# Substitutions in a minibinder against MftB

The target is MftB from Streptomyces, a chaperone of mycofactocin biosynthesis.

Target sequence: MTQSTDKTRVPEGTERVAGYDLQTEPDGSTTLILRTVGAPLELIEHRTYLDPHLTRSLLRALVRDLADVPDPGPRPEMAALIDAVRADDRTAIAAAGAAMNDRILSLWTDKGEAA

The site combines a largely nonpolar helical surface with neighbouring strands and a few polar and charged side chains. The binder has 94 residues.

Starting binder: SKKYKKAIAFADLEKKDGKLILRIDHAVLIDENGNIKIAPVLLLKGIKSKKEMLKVLKDFAKKMGVNVDFIVRPKGEDEEELEKIAEIEIKEDN

All structures and binding outcomes here come from prediction, not measurement. Each step is compared with the reference, the best design so far, which is initially the starting binder.

## Step 1: p.Lys91Phe

Binder Lys91, in the second helix, has no lasting contact with the target. Computed for p.Lys91Phe: essentially unaltered binding. Phe91 also stays clear of the target, which probably explains the indifference. The reference stands.

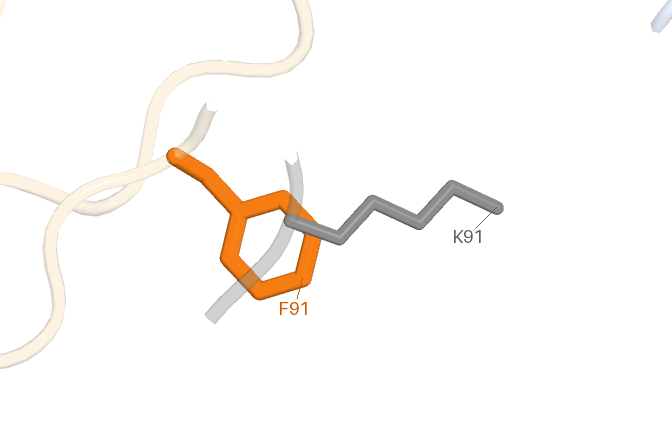
Close-up of p.Lys91Phe, old binder laid onto the new pose, with the old side chain gray, the new orange, and target residues (blue in close-ups) too distant to draw. The close-ups each come from a single predicted structure, whose polar contacts are dashed; the discussion ignores those that don't recur across predictions.

## Step 2: p.Ile36Asp

Binder Ile36, in the fifth strand, rests against target Ile82 and Val85. For binding, p.Ile36Asp is predicted to be very harmful, and it is dropped. The variant cannot be placed reliably. A likely reason is the cost of stripping water from a carboxylate against nonpolar side chains.

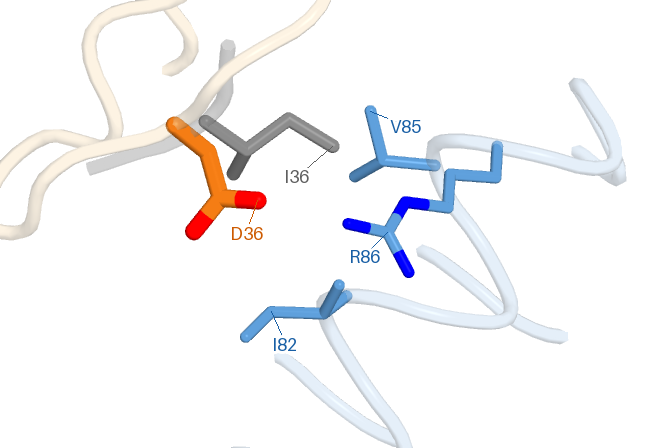
The p.Ile36Asp variant laid onto the earlier pose, with target Ile82, Val85 and Arg86.

## Step 3: p.His26Trp + p.Lys37Val + p.Phe70Tyr + p.Arg73Thr

Binder His26, in the fourth strand, touches target Gly97, Met100 and Ile104 and hydrogen-bonds to Asn101. Binder Lys37 and Arg73 form salt bridges with target Asp21 and Asp102 respectively, while binder Phe70 grazes target Arg90. Should these substitutions be made, recognition is expected to continue about unaltered.

In a shifted pose, Trp26 keeps the hydrogen bond and reaches target Leu81 and Trp108, and binder Tyr70 meets target Arg90 and Ile93. Both salt bridges disappear, so gains may offset losses. None is carried forward.

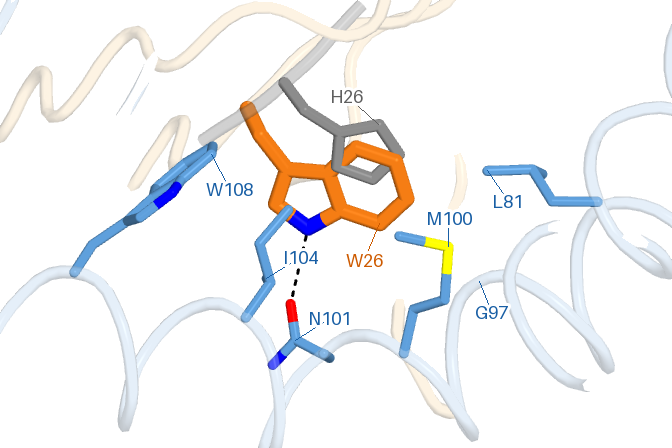
Close-up of p.His26Trp with target Leu81, Gly97, Asn101, Ile104 and Trp108.

## Step 4: p.Ile30Trp

Binder Ile30, in the fourth strand, lies against target Val85. Computed for p.Ile30Trp: much the same binding. Trp30 touches the same valine, so its extra bulk apparently finds little to cover. Ile30 stays.

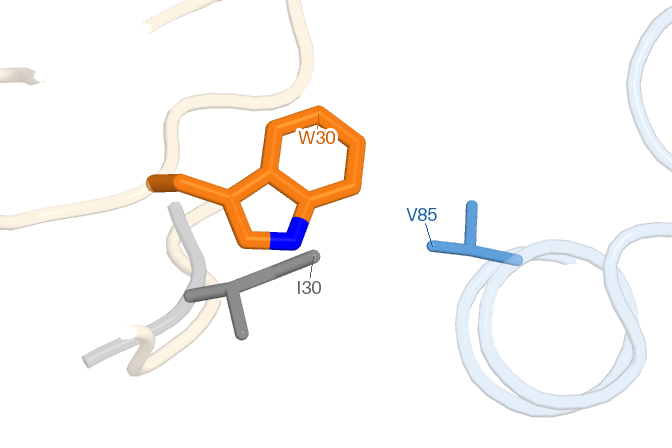
Close-up of p.Ile30Trp with target Val85.

## Step 5: p.Phe10His + p.Lys37Tyr + p.Pro40Trp + p.Arg73Val

Binder Phe10 contacts target Leu81, Ile93 and Gly97, and binder Pro40 contacts target Gly19 and Trp108. Binder Lys37 and Arg73 make their salt bridges. For binding, this set is predicted to be very harmful, and it is discarded.

No dependable pose emerges. Both bridges vanish in step 3 without net harm, so suspicion falls on the more polar His10 or bulky Trp40, though neither is isolated.

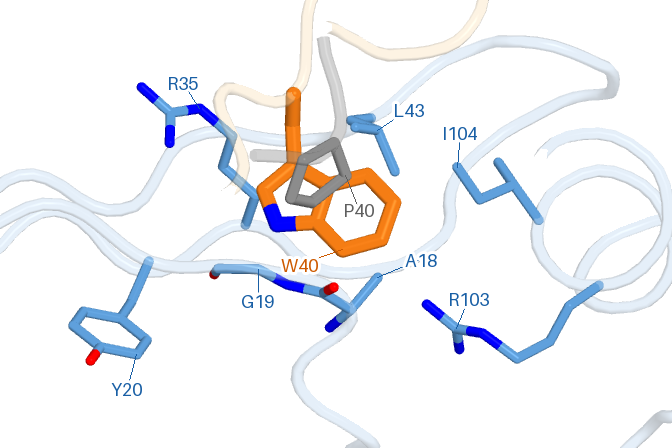
Close-up of p.Pro40Trp with target Ala18, Gly19, Leu43 and Ile104.

## Step 6: p.Phe10Tyr

Binder Phe10 reaches from a loop to target Leu81, Ile93 and Gly97. Should p.Phe10Tyr be made, recognition is expected to deteriorate. The new contacts are uncertain, but the added hydroxyl may lack room or a partner on this nonpolar patch. Phe10 stays.

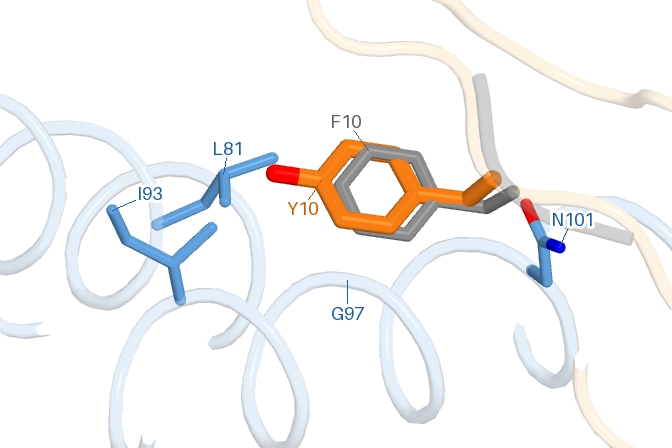
Close-up of p.Phe10Tyr with target Leu81, Ile93, Gly97 and Asn101.

## Step 7: p.Leu42Asp

Binder Leu42, in the sixth strand, sits against target Glu42 and Leu43. Computed for p.Leu42Asp: much weaker binding. The pose is unresolved. Aspartate plausibly sacrifices nonpolar packing and repels the target's glutamate. The reference stands.

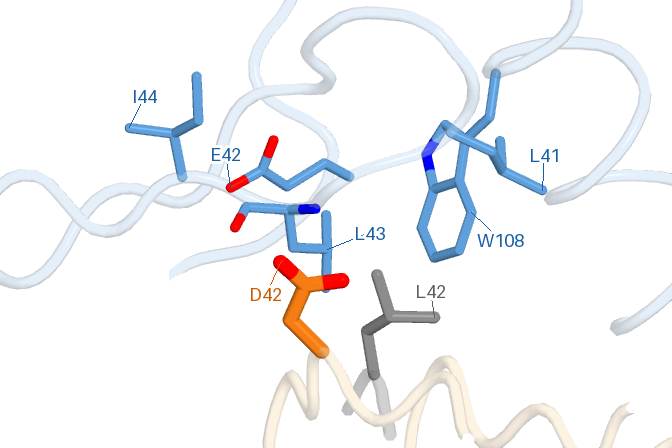
The p.Leu42Asp variant laid onto the earlier pose, with target Leu41, Glu42, Leu43 and Trp108.

## Step 8: p.Ala11Pro

Binder Ala11, in a loop, only brushes target Asn101. For binding, p.Ala11Pro is predicted to be beneficial, and it enters the reference.

The contacts do not explain this: Pro11 has no steady partner, and binder Lys75 loses its salt bridge to target Asp102. Proline restricts the backbone and may steady the loop carrying binder Phe10.

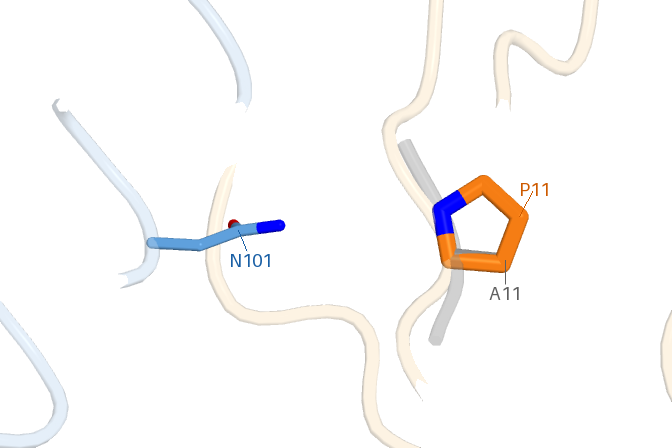
Close-up of p.Ala11Pro with target Asn101.

## Step 9: p.Phe10Arg + p.Ile30His + p.Leu44Met + p.Asp69Leu

Binder Phe10 occupies its nonpolar patch and makes a backbone hydrogen bond to target Asn101. Binder Ile30 and Leu44 graze target Val85 and Leu41 respectively, and binder Asp69 pairs with target Arg90. Should these substitutions be made, recognition is expected to deteriorate sharply.

The complex cannot be modelled with confidence. Burying a charge at position 10 is a plausible cause, although the other changes may contribute. All are dropped.

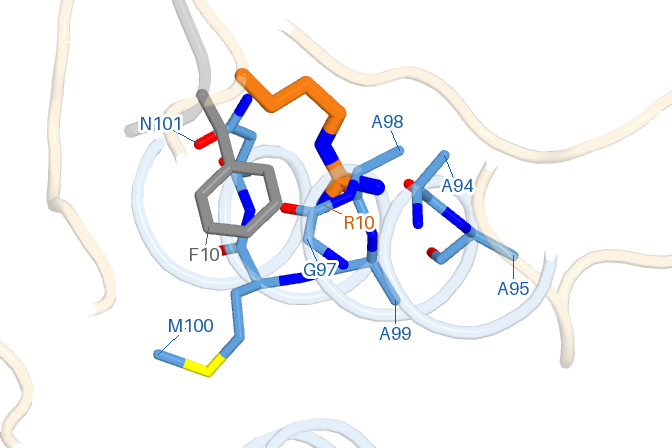
Close-up of p.Phe10Arg, the variant laid onto the earlier pose, with target Ala94, Gly97, Ala98 and Asn101.

## Step 10: p.Pro40Ile

Binder Pro40, in the fifth strand, rests on target Gly19. Computed for p.Pro40Ile: roughly unaltered binding. Ile40 skims target Ala18, Leu43 and Ile104, probably too lightly to add anything. The reference keeps proline.

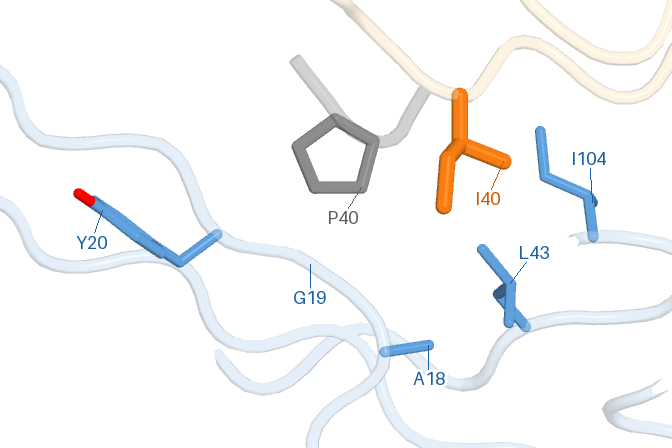
Close-up of p.Pro40Ile with target Ala18, Gly19, Leu43 and Ile104.

## Step 11: p.Ile36Lys

Binder Ile36 here contacts target Ile82, Val85 and Arg86. For binding, p.Ile36Lys is predicted to be very harmful, and it is dropped. No trustworthy pose results. Since both charges fare badly here, lost hydrophobic packing is a likelier explanation than repulsion by target Arg86 alone.

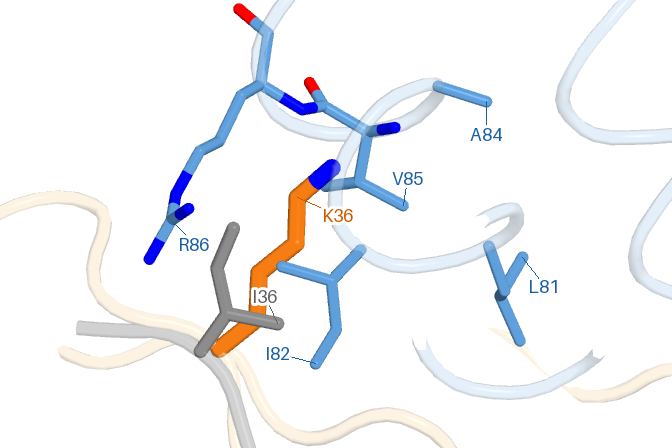
The p.Ile36Lys variant laid onto the earlier pose, with target Leu81, Ile82, Val85 and Arg86.

## Step 12: p.His26Asn + p.Ile38Val + p.Glu87Ser + p.Ile88Leu

Binder His26 covers target Gly97, Met100 and Ile104 and hydrogen-bonds to Asn101. Binder Ile38 meets target Met78, Leu81 and Ile82, while binder Glu87 and Ile88 lie off the interface. Should these substitutions be made, recognition is expected to deteriorate greatly.

The new arrangement is uncertain. Smaller side chains at 26 and 38 may leave gaps, but their effects cannot be separated. The reference stands.

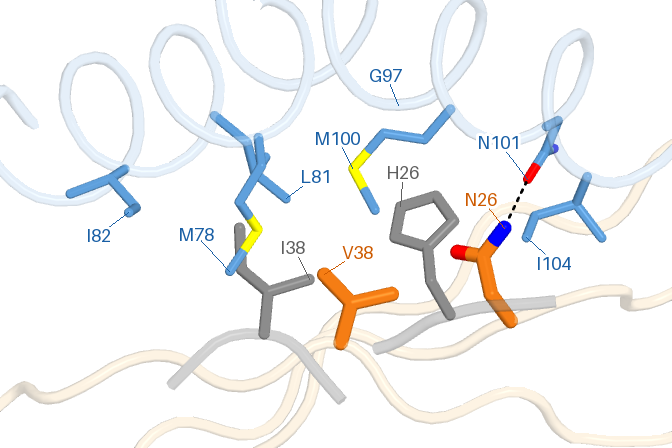
Close-up of p.His26Asn + p.Ile38Val with target Met78, Leu81, Ile82, Met100 and Asn101.

## Step 13: p.Asp69Ile

Binder Asp69, in the seventh strand, forms a salt bridge with target Arg90. Computed for p.Asp69Ile: about the same binding. Ile69 makes no persistent contact, suggesting that the bridge contributes little, as is common where water competes. Asp69 stays.

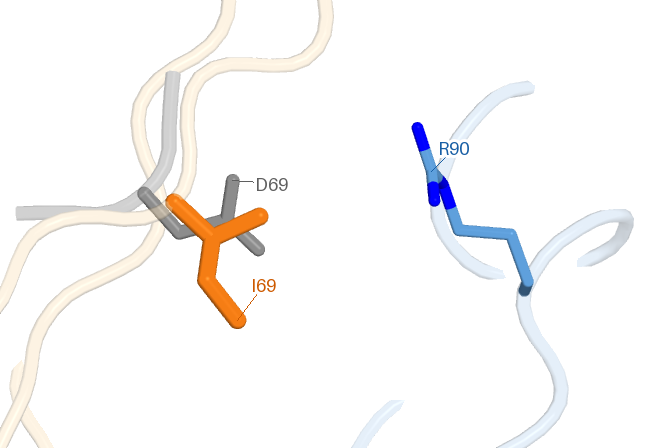
Close-up of p.Asp69Ile with target Arg90.

## Step 14: p.His26Phe

Binder His26 lies over target Gly97, Met100 and Ile104, hydrogen-bonded to Asn101. For binding, p.His26Phe is predicted to be beneficial, and it joins p.Ala11Pro in the reference.

Phe26 presses against target Leu81, Gly97, Met100 and Asn101. The hydrogen bonds from binder positions 26 and 12 to that asparagine are lost, so a nonpolar ring seems to be worth more here. The earlier variants, neither isolated, fit this reading: tryptophan is tolerated, whereas small, polar asparagine accompanies a large loss.

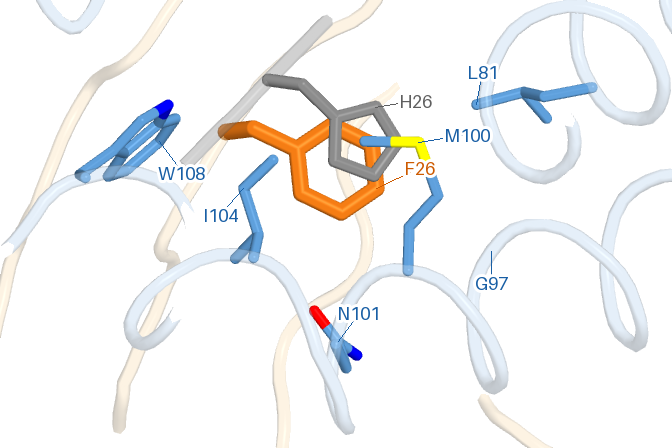
Close-up of p.His26Phe with target Leu81, Gly97, Met100 and Asn101.

## Step 15: p.Ile36Leu + p.Ala39Glu + p.Pro40Ile + p.Glu92Asp

Binder Ile36 touches target Ile82 and Val85, and binder Pro40 now touches target Ala18, Gly19, Arg35, Leu43 and Trp108. Binder Ala39 and Glu92 have no steady partners. Should these substitutions be made, recognition is expected to improve, and all enter the reference.

The pose shifts. Leu36 adds target Leu81, and binder Ile40 settles against target Ala18, Leu43 and Ile104. Binder Glu39 and Asp92 remain unengaged. Elsewhere, binder Ile8 gains target Ile93 and binder Asp25 hydrogen-bonds to target Asn101, while binder Phe10 loses some contact. Better aliphatic packing may be responsible, but no single substitution earns the credit; p.Pro40Ile alone is neutral in step 10.

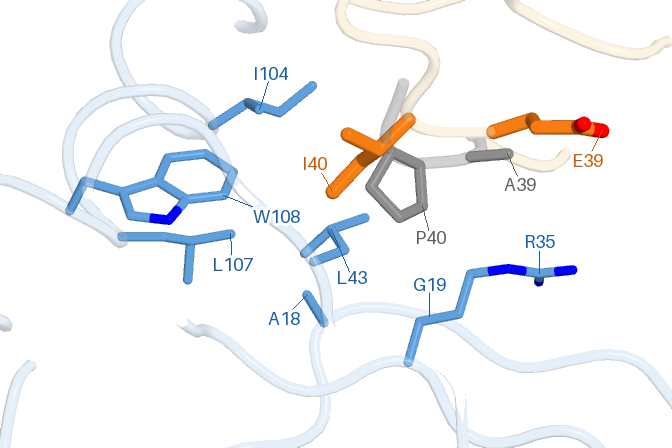
Close-up of p.Pro40Ile + p.Ala39Glu with target Ala18, Arg35, Leu43, Ile104 and Trp108.

## Step 16: p.Ile40Phe

Binder Ile40 sits among target Ala18, Leu43 and Ile104. Computed for p.Ile40Phe: weaker binding. Phe40 keeps target Ile104 but trades Ala18 and Leu43 for Gly19 and Trp108, and binder Phe26 loses target Gly97. The ring may be too bulky, consistent with the Trp40 variant in step 5. Ile40 stays.

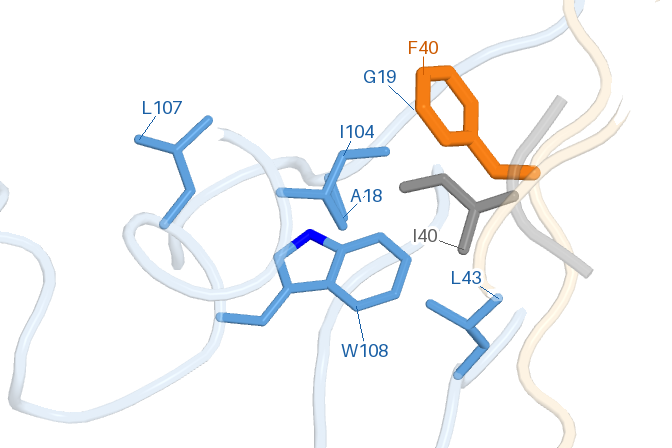
Close-up of p.Ile40Phe with target Ala18, Gly19, Leu43, Ile104 and Trp108.

## The resulting design

The best design is the reference from step 15, predicted to bind far better than the start. It carries p.Ala11Pro + p.His26Phe + p.Ile36Leu + p.Ala39Glu + p.Pro40Ile + p.Glu92Asp, and its interface is modelled with confidence.

Final binder: SKKYKKAIAFPDLEKKDGKLILRIDFAVLIDENGNLKIEIVLLLKGIKSKKEMLKVLKDFAKKMGVNVDFIVRPKGEDEEELEKIAEIEIKDDN

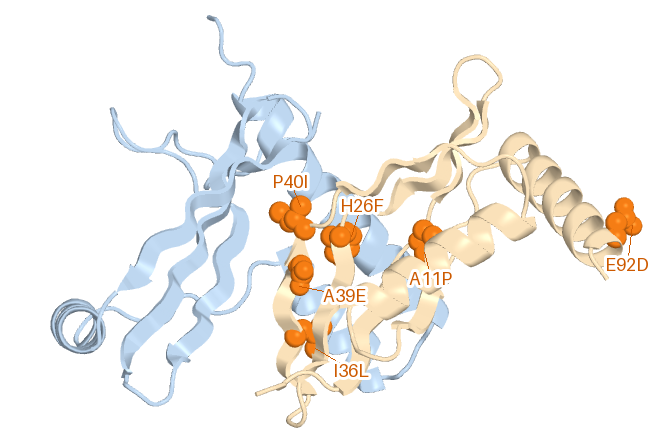
The whole final complex, target pale blue and binder pale orange, with side chains that differ from the start as orange spheres.

## What MftB wants from a binder

The predictions favor a mainly hydrophobic face. Phenylalanines at binder positions 10 and 26 cover the helix around target Gly97, and proline is preferred to alanine at binder position 11. Leucine or isoleucine at 36 suits target Ile82 and Val85, supported by binder Val28 and Ile38 nearby. Binder Ile40 and Leu42 cover the strand around target Leu43, with proline also tolerated at 40.

The salt bridges from binder positions 37, 69 and 73 appear dispensable, although only 69 is tested alone. The predictions disfavor either charge at 36, aspartate at 42, a more polar side chain at 10 and large rings at 40. More tentatively, they also argue against shrinking 26 and 38 together.